# Nanobody edits against a DUF3168 domain-containing protein

The target is a DUF3168 domain-containing protein from Alphaproteobacteria.

Target sequence: MIEGVIVRLEERVPDLRGRTAAAADLAALMAANALPQAPVAAHVLPVALQGGRESSATALFIQDLEEVVGVLLTFRAVGRTGGQELARVRDIIRQVVEAVAGWGPDEVPGVFRLARGGMVRMSGGTLVYQLDFAITDQLRIRP

Starting nanobody, numbered sequentially along the chain: EVQLVESGGGVVQPGGSLRLSCVASRITVSGRSMAWYRQTPGNQRDWLATIGSKGKLYYADSVKGRFTVSRDNAKNTVYLQMNSLRPEDTALYYCRDLTGNYWGQGTLVTVSS

All structures and binding effects here are model predictions, and experiments might show something different.

## Round 1: S53T/L98N/T99D

S53T/L98N/T99D scores below the starting design, which remains the reference. In the reference, binder S53 in CDR2 hydrogen-bonds to target E3. In CDR3, L98 rests against target I6 and pairs backbones with A22, which T99 only grazes. The variant cannot be placed reliably. Putting polar asparagine beside hydrophobic I6 may cost something, but the three edits cannot be separated.

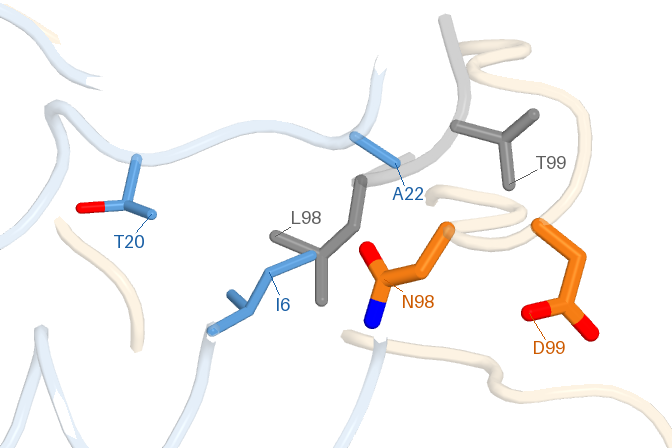
L98N and T99D near target I6, T20 and A22, with old side chains in gray, new ones in orange and target residues in blue. These views use one predicted model apiece and draw its polar contacts as dashes; only those that persist from model to model count as bonds in the text.

## Round 2: R96M

R96M is expected to reduce affinity. Binder R96 in CDR3 forms a salt bridge with target E10 and a hydrogen bond to the T20 backbone. Methionine keeps a long, flexible side chain but can replace neither interaction, a likely reason the model finds no dependable binding mode.

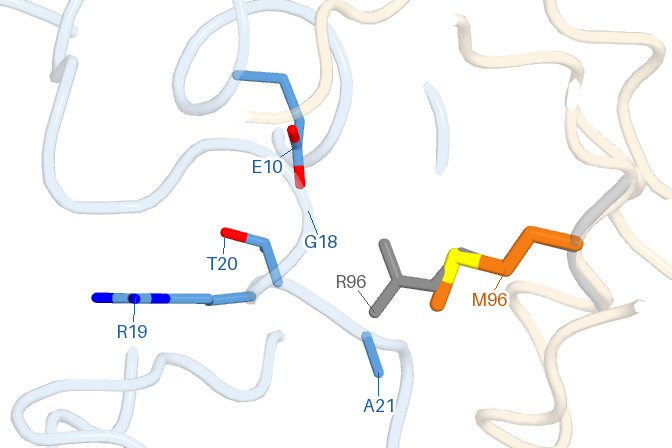
R96M near target E10 and G18–A21, with the variant overlaid on the earlier pose.

## Round 3: R96L

R96L underperforms the reference in silico. Leucine offers no charge to target E10 and no side-chain donor to T20, and the placement is again uncertain. Both substitutions suggest that hydrophobic bulk cannot stand in for arginine's polar tip.

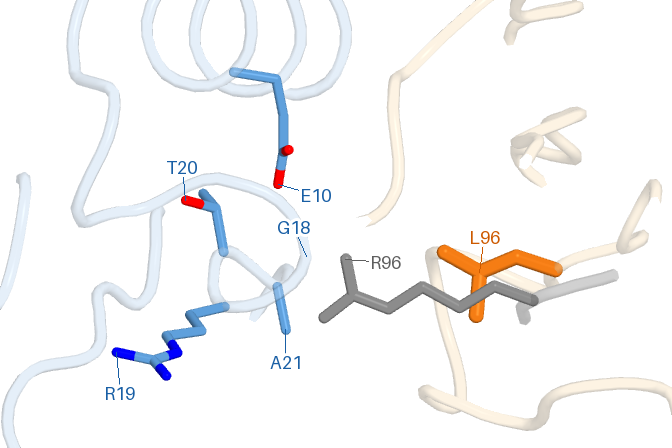
R96L near target E10 and G18–A21.

## Round 4: T50A/S53G

T50A/S53G is a predicted loss. Both edits trim CDR2: T50 lightly brushes target V7, and S53 supplies a hydroxyl to target E3. Glycine removes that hydroxyl and may loosen the loop, though with no reliable pose, neither edit can be singled out.

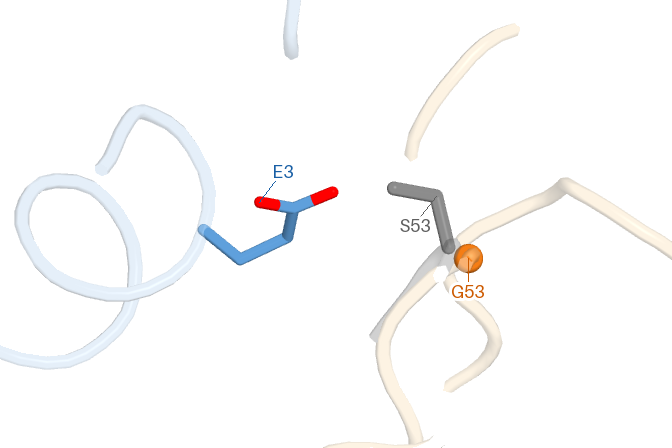
S53G near target E3, with the variant overlaid on the earlier pose.

## Round 5: L98Y

L98Y is computed to be favorable and becomes the reference. Tyrosine keeps leucine's contact with target I6 and its backbone hydrogen bond to A22, while binder S33 loses a hydrogen bond to target E3. The larger ring may cover the helix surface better, but the contacts alone do not explain the gain.

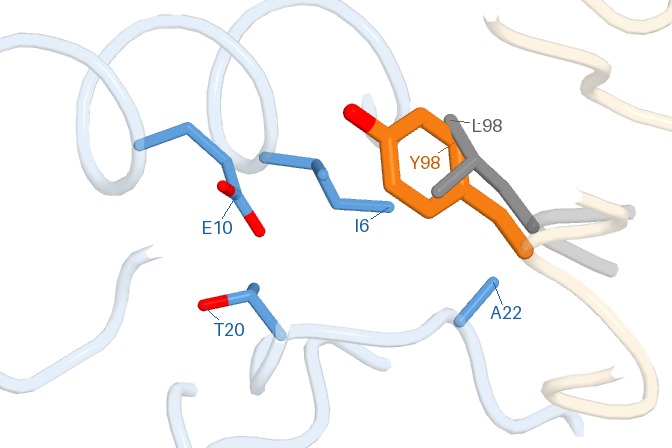
L98Y near target I6, E10, T20 and A22.

## Round 6: S33M/T99N

S33M/T99N scores far above the reference and is carried forward with L98Y. In CDR1, S33 touches only target E3, whereas methionine also reaches I6, plausibly burying more hydrophobic surface. N99 gives up threonine's faint contact with target A22 and finds no lasting partner. Elsewhere, binder W47 gains contact with target E10, and binder Y58 loses contact with E3. M33 offers the more visible explanation, but neither edit is tested alone.

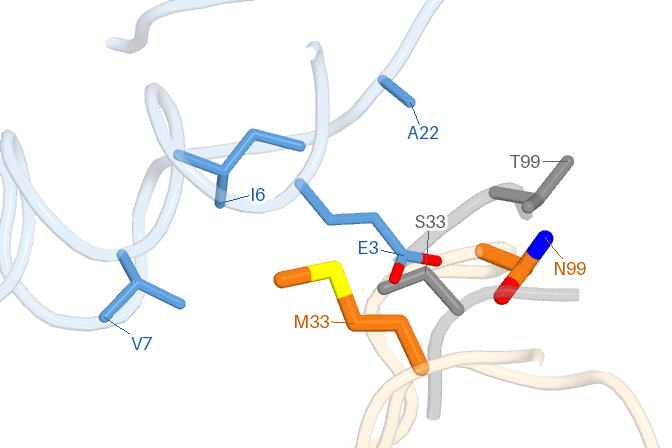
S33M and T99N near target E3, I6, V7 and A22.

## Round 7: Y58M

Y58M brings a large predicted loss. Binder Y58 in CDR2 lies across target G4 and V7, while methionine retains only V7. Glycine leaves a flat patch on the helix, which a ring probably covers better than a thin, neutral chain in this pose.

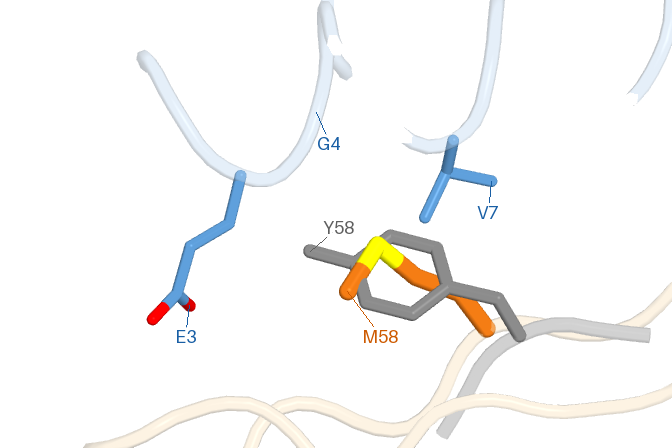
Y58M near target E3, G4 and V7.

## Round 8: S53L/R96K/Y98R

S53L/R96K/Y98R is expected to reduce affinity sharply. Leucine removes the hydroxyl that bonds to target E3, and arginine replaces a ring that now contacts target I6 and E10. K96 stays positive but lacks the broad guanidinium group with which R96 spans target E10 and T20. The pose is unresolved, and the combination cannot show whether lysine alone would be tolerated.

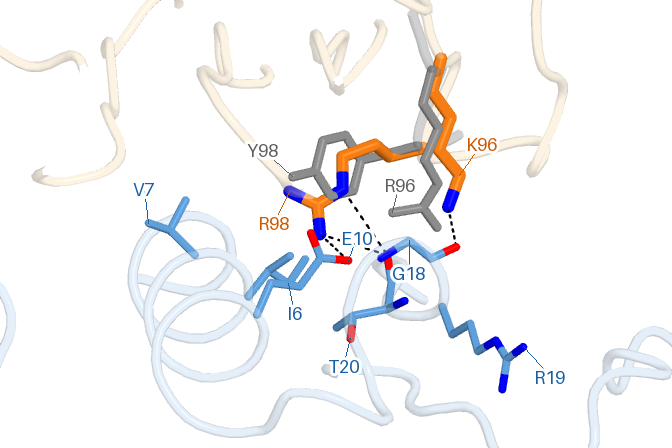
Y98R and R96K near target I6, V7, E10 and G18–T20.

## Round 9: T50L/G52T/R96G

T50L/G52T/R96G scores far below the reference. The CDR2 edits add bulk where T50 now sits against target V7 and G52 skims E3. R96G deletes the side chain that engages target E10, G18 and T20. No trustworthy pose emerges. The earlier single edits make R96G a strong suspect, though crowding in CDR2 may contribute.

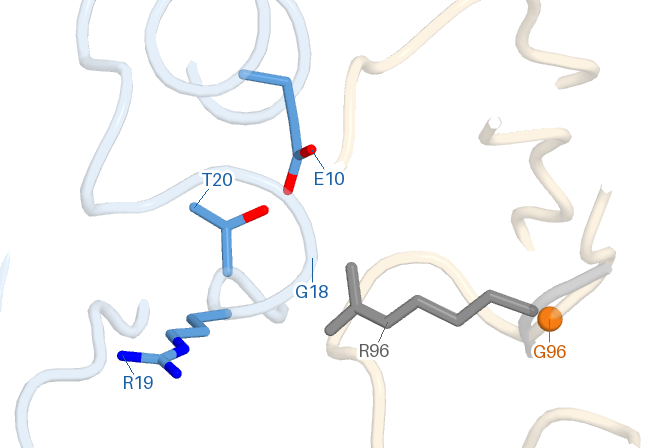
R96G near target E10 and G18–T20, with the variant overlaid on the earlier pose.

## Round 10: M33K/Y98L

M33K/Y98L is computed to be strongly unfavorable. Binder M33 and Y98 both contact target I6, and the variant, which cannot be docked with confidence, changes both. Lysine could pair with target E3 but would bring a charge close to hydrophobic I6. Leucine undoes the edit favored in round 5, so the loss cannot be assigned to lysine alone.

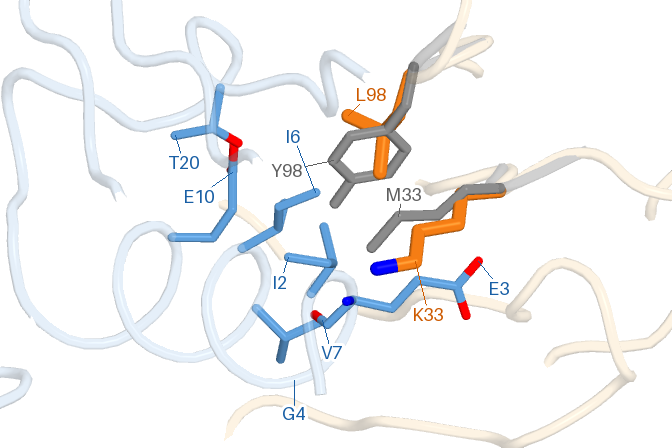
M33K and Y98L near target I2–G4, I6, V7, E10 and T20, with the variant overlaid on the earlier pose.

## Round 11: S53Y/Y58I

S53Y/Y58I underperforms by a wide margin in silico. A bulky ring replaces the small serine bonded to target E3, and branched isoleucine replaces the flat ring over target G4 and V7. Either could spoil the fit of CDR2 against the helix, but the predicted placement is too uncertain to tell.

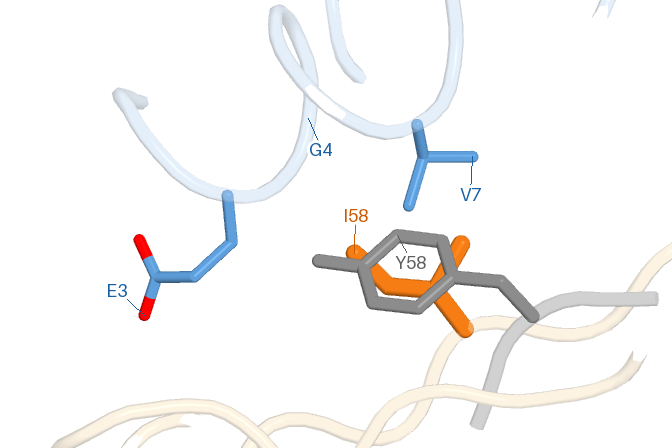
Y58I near target E3, G4 and V7.

## Round 12: T50F/K56H

For T50F/K56H, the predicted loss is large. Binder K56 forms salt bridges with target loop residues D106 and E107, which a shorter, mostly neutral histidine is unlikely to keep. Phenylalanine may also crowd target V7. Both explanations are tentative, since the variant has no well-defined pose.

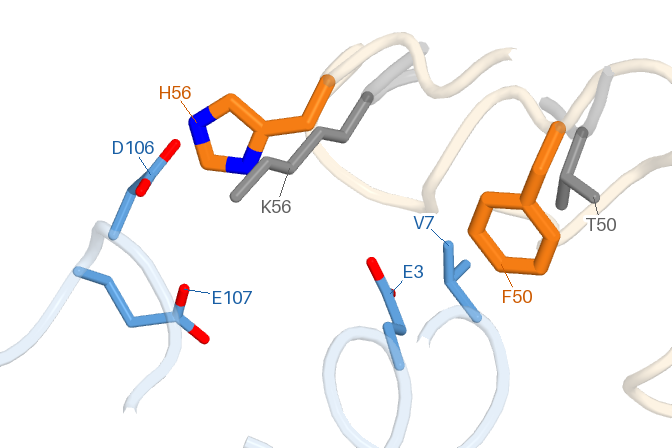
T50F and K56H near target E3, V7, D106 and E107.

## Round 13: R96Y

R96Y scores far below the reference. Tyrosine keeps contact with target G18 and hydrogen-bonds to the G18 and T20 backbones. Binder Y37 also gains a bond to the G18 backbone, and binder D61 no longer sits close to the like-charged target E11. These apparent benefits come without the E10 salt bridge. Together with R96M and R96L, this suggests that the charge pair matters more than extra hydrogen bonds.

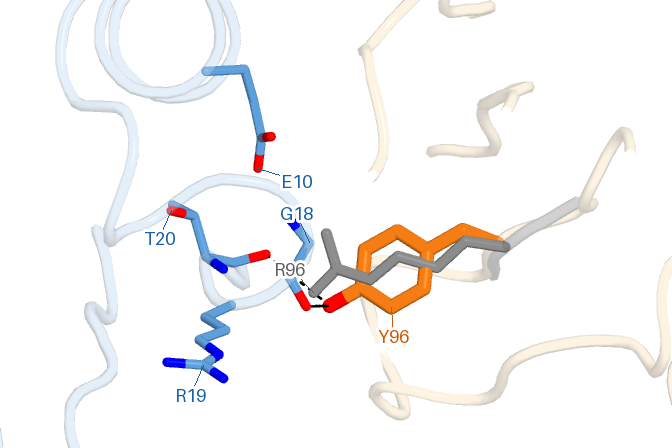
R96Y near target E10 and G18–T20.

## Round 14: M33H/Y58R/Y98V

M33H/Y58R/Y98V is expected to enhance affinity and becomes the reference. The pose shifts. H33 contacts target E3 and V7 instead of E3 and I6, and V98 contacts I6 and V7 instead of I6 and E10. R58 leaves the G4/V7 patch and forms a salt bridge with target E11, despite the nearby positive R8.

In the binder framework, Q44 gains hydrogen bonds to the backbones of target P14, D15 and R17. Y37 loses contact with target G18, and W47 with V7 and E10. Arginine may succeed where methionine falls short because it finds a charged partner, but the gain belongs to the three edits and the new pose together.

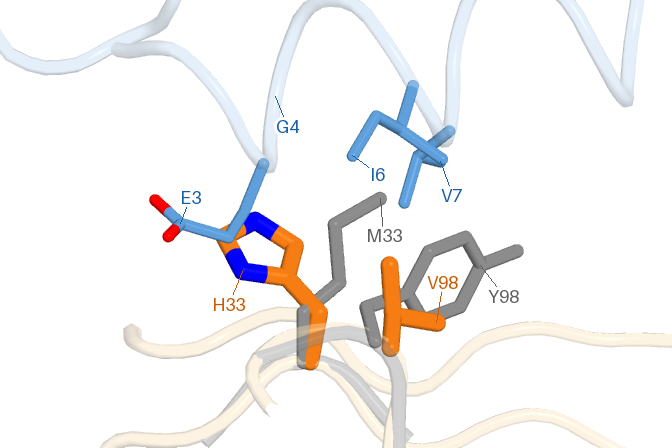
Y98V and M33H near target E3, G4, I6 and V7, with the old binder overlaid on the new pose.

## Round 15: T28D/R58Y

T28D/R58Y is computed to be highly unfavorable. Position 28 in CDR1 makes no lasting target contact with either side chain. Y58 loses the salt bridge to target E11 and only grazes D106, without regaining G4 or V7. This suggests that the best residue at 58 depends on its neighbors, although the added negative charge of D28 may also matter.

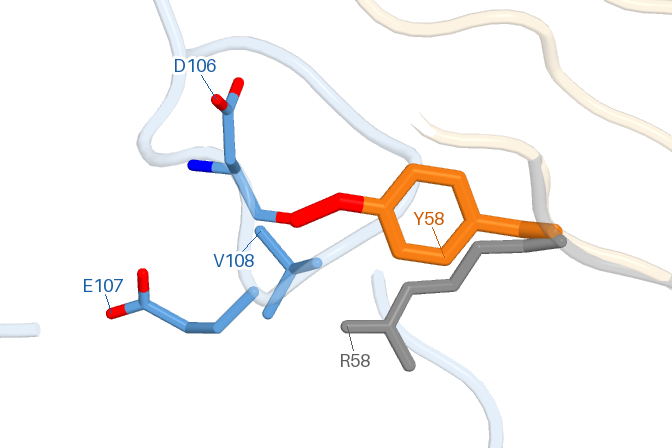
R58Y near target D106, E107 and V108, with the old binder overlaid on the new pose.

## The final design

The best design comes from round 14 and carries S33H/Y58R/L98V/T99N relative to the start. It scores far above the starting nanobody, and its interface is predicted with confidence.

Final sequence: EVQLVESGGGVVQPGGSLRLSCVASRITVSGRHMAWYRQTPGNQRDWLATIGSKGKLRYADSVKGRFTVSRDNAKNTVYLQMNSLRPEDTALYYCRDVNGNYWGQGTLVTVSS

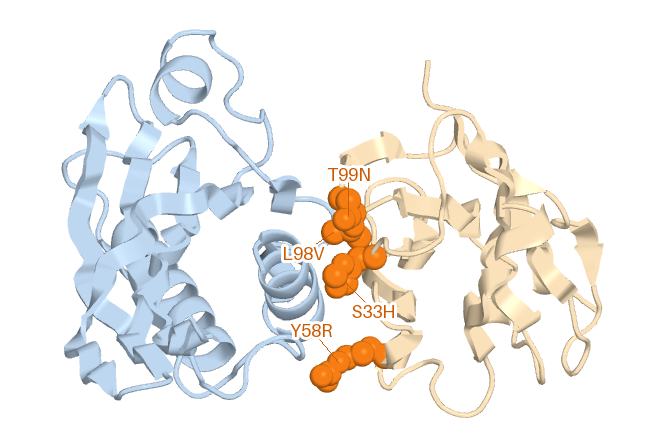
The final complex, with the target in pale blue, the binder in pale orange and side chains that differ from the start as orange spheres.

## What the target wants

The predictions favor a binder that covers target I6 and V7 and pairs with the surrounding charges. The clearest preference is arginine at binder position 96, linking target E10 to the T20 backbone. K56 pairs with target D106 and, in the final pose, R58 with E11, although their support comes from combined edits.

Over the helix, the predictions favor neutral side chains with some nonpolar surface at 33 and 98: methionine with tyrosine, or histidine with valine alongside R58. T50 adds contact with target V7, and N99 ends up against E3.

The binder framework also carries much of the modelled interface, though no round edits it. Y37 hydrogen-bonds to target E10, Q44 bonds to the loop backbone, D46 pairs with R17, W47 lies against E11 and R17, and W103 meets G18.

The predictions argue most firmly against neutral replacements for R96, and against methionine in place of Y58 in the earlier pose. With less certainty, since these edits come in groups, they discourage extra bulk at 50, 52 and 53, positive charges at 33 and 98, and removing the charge at 56 or 58.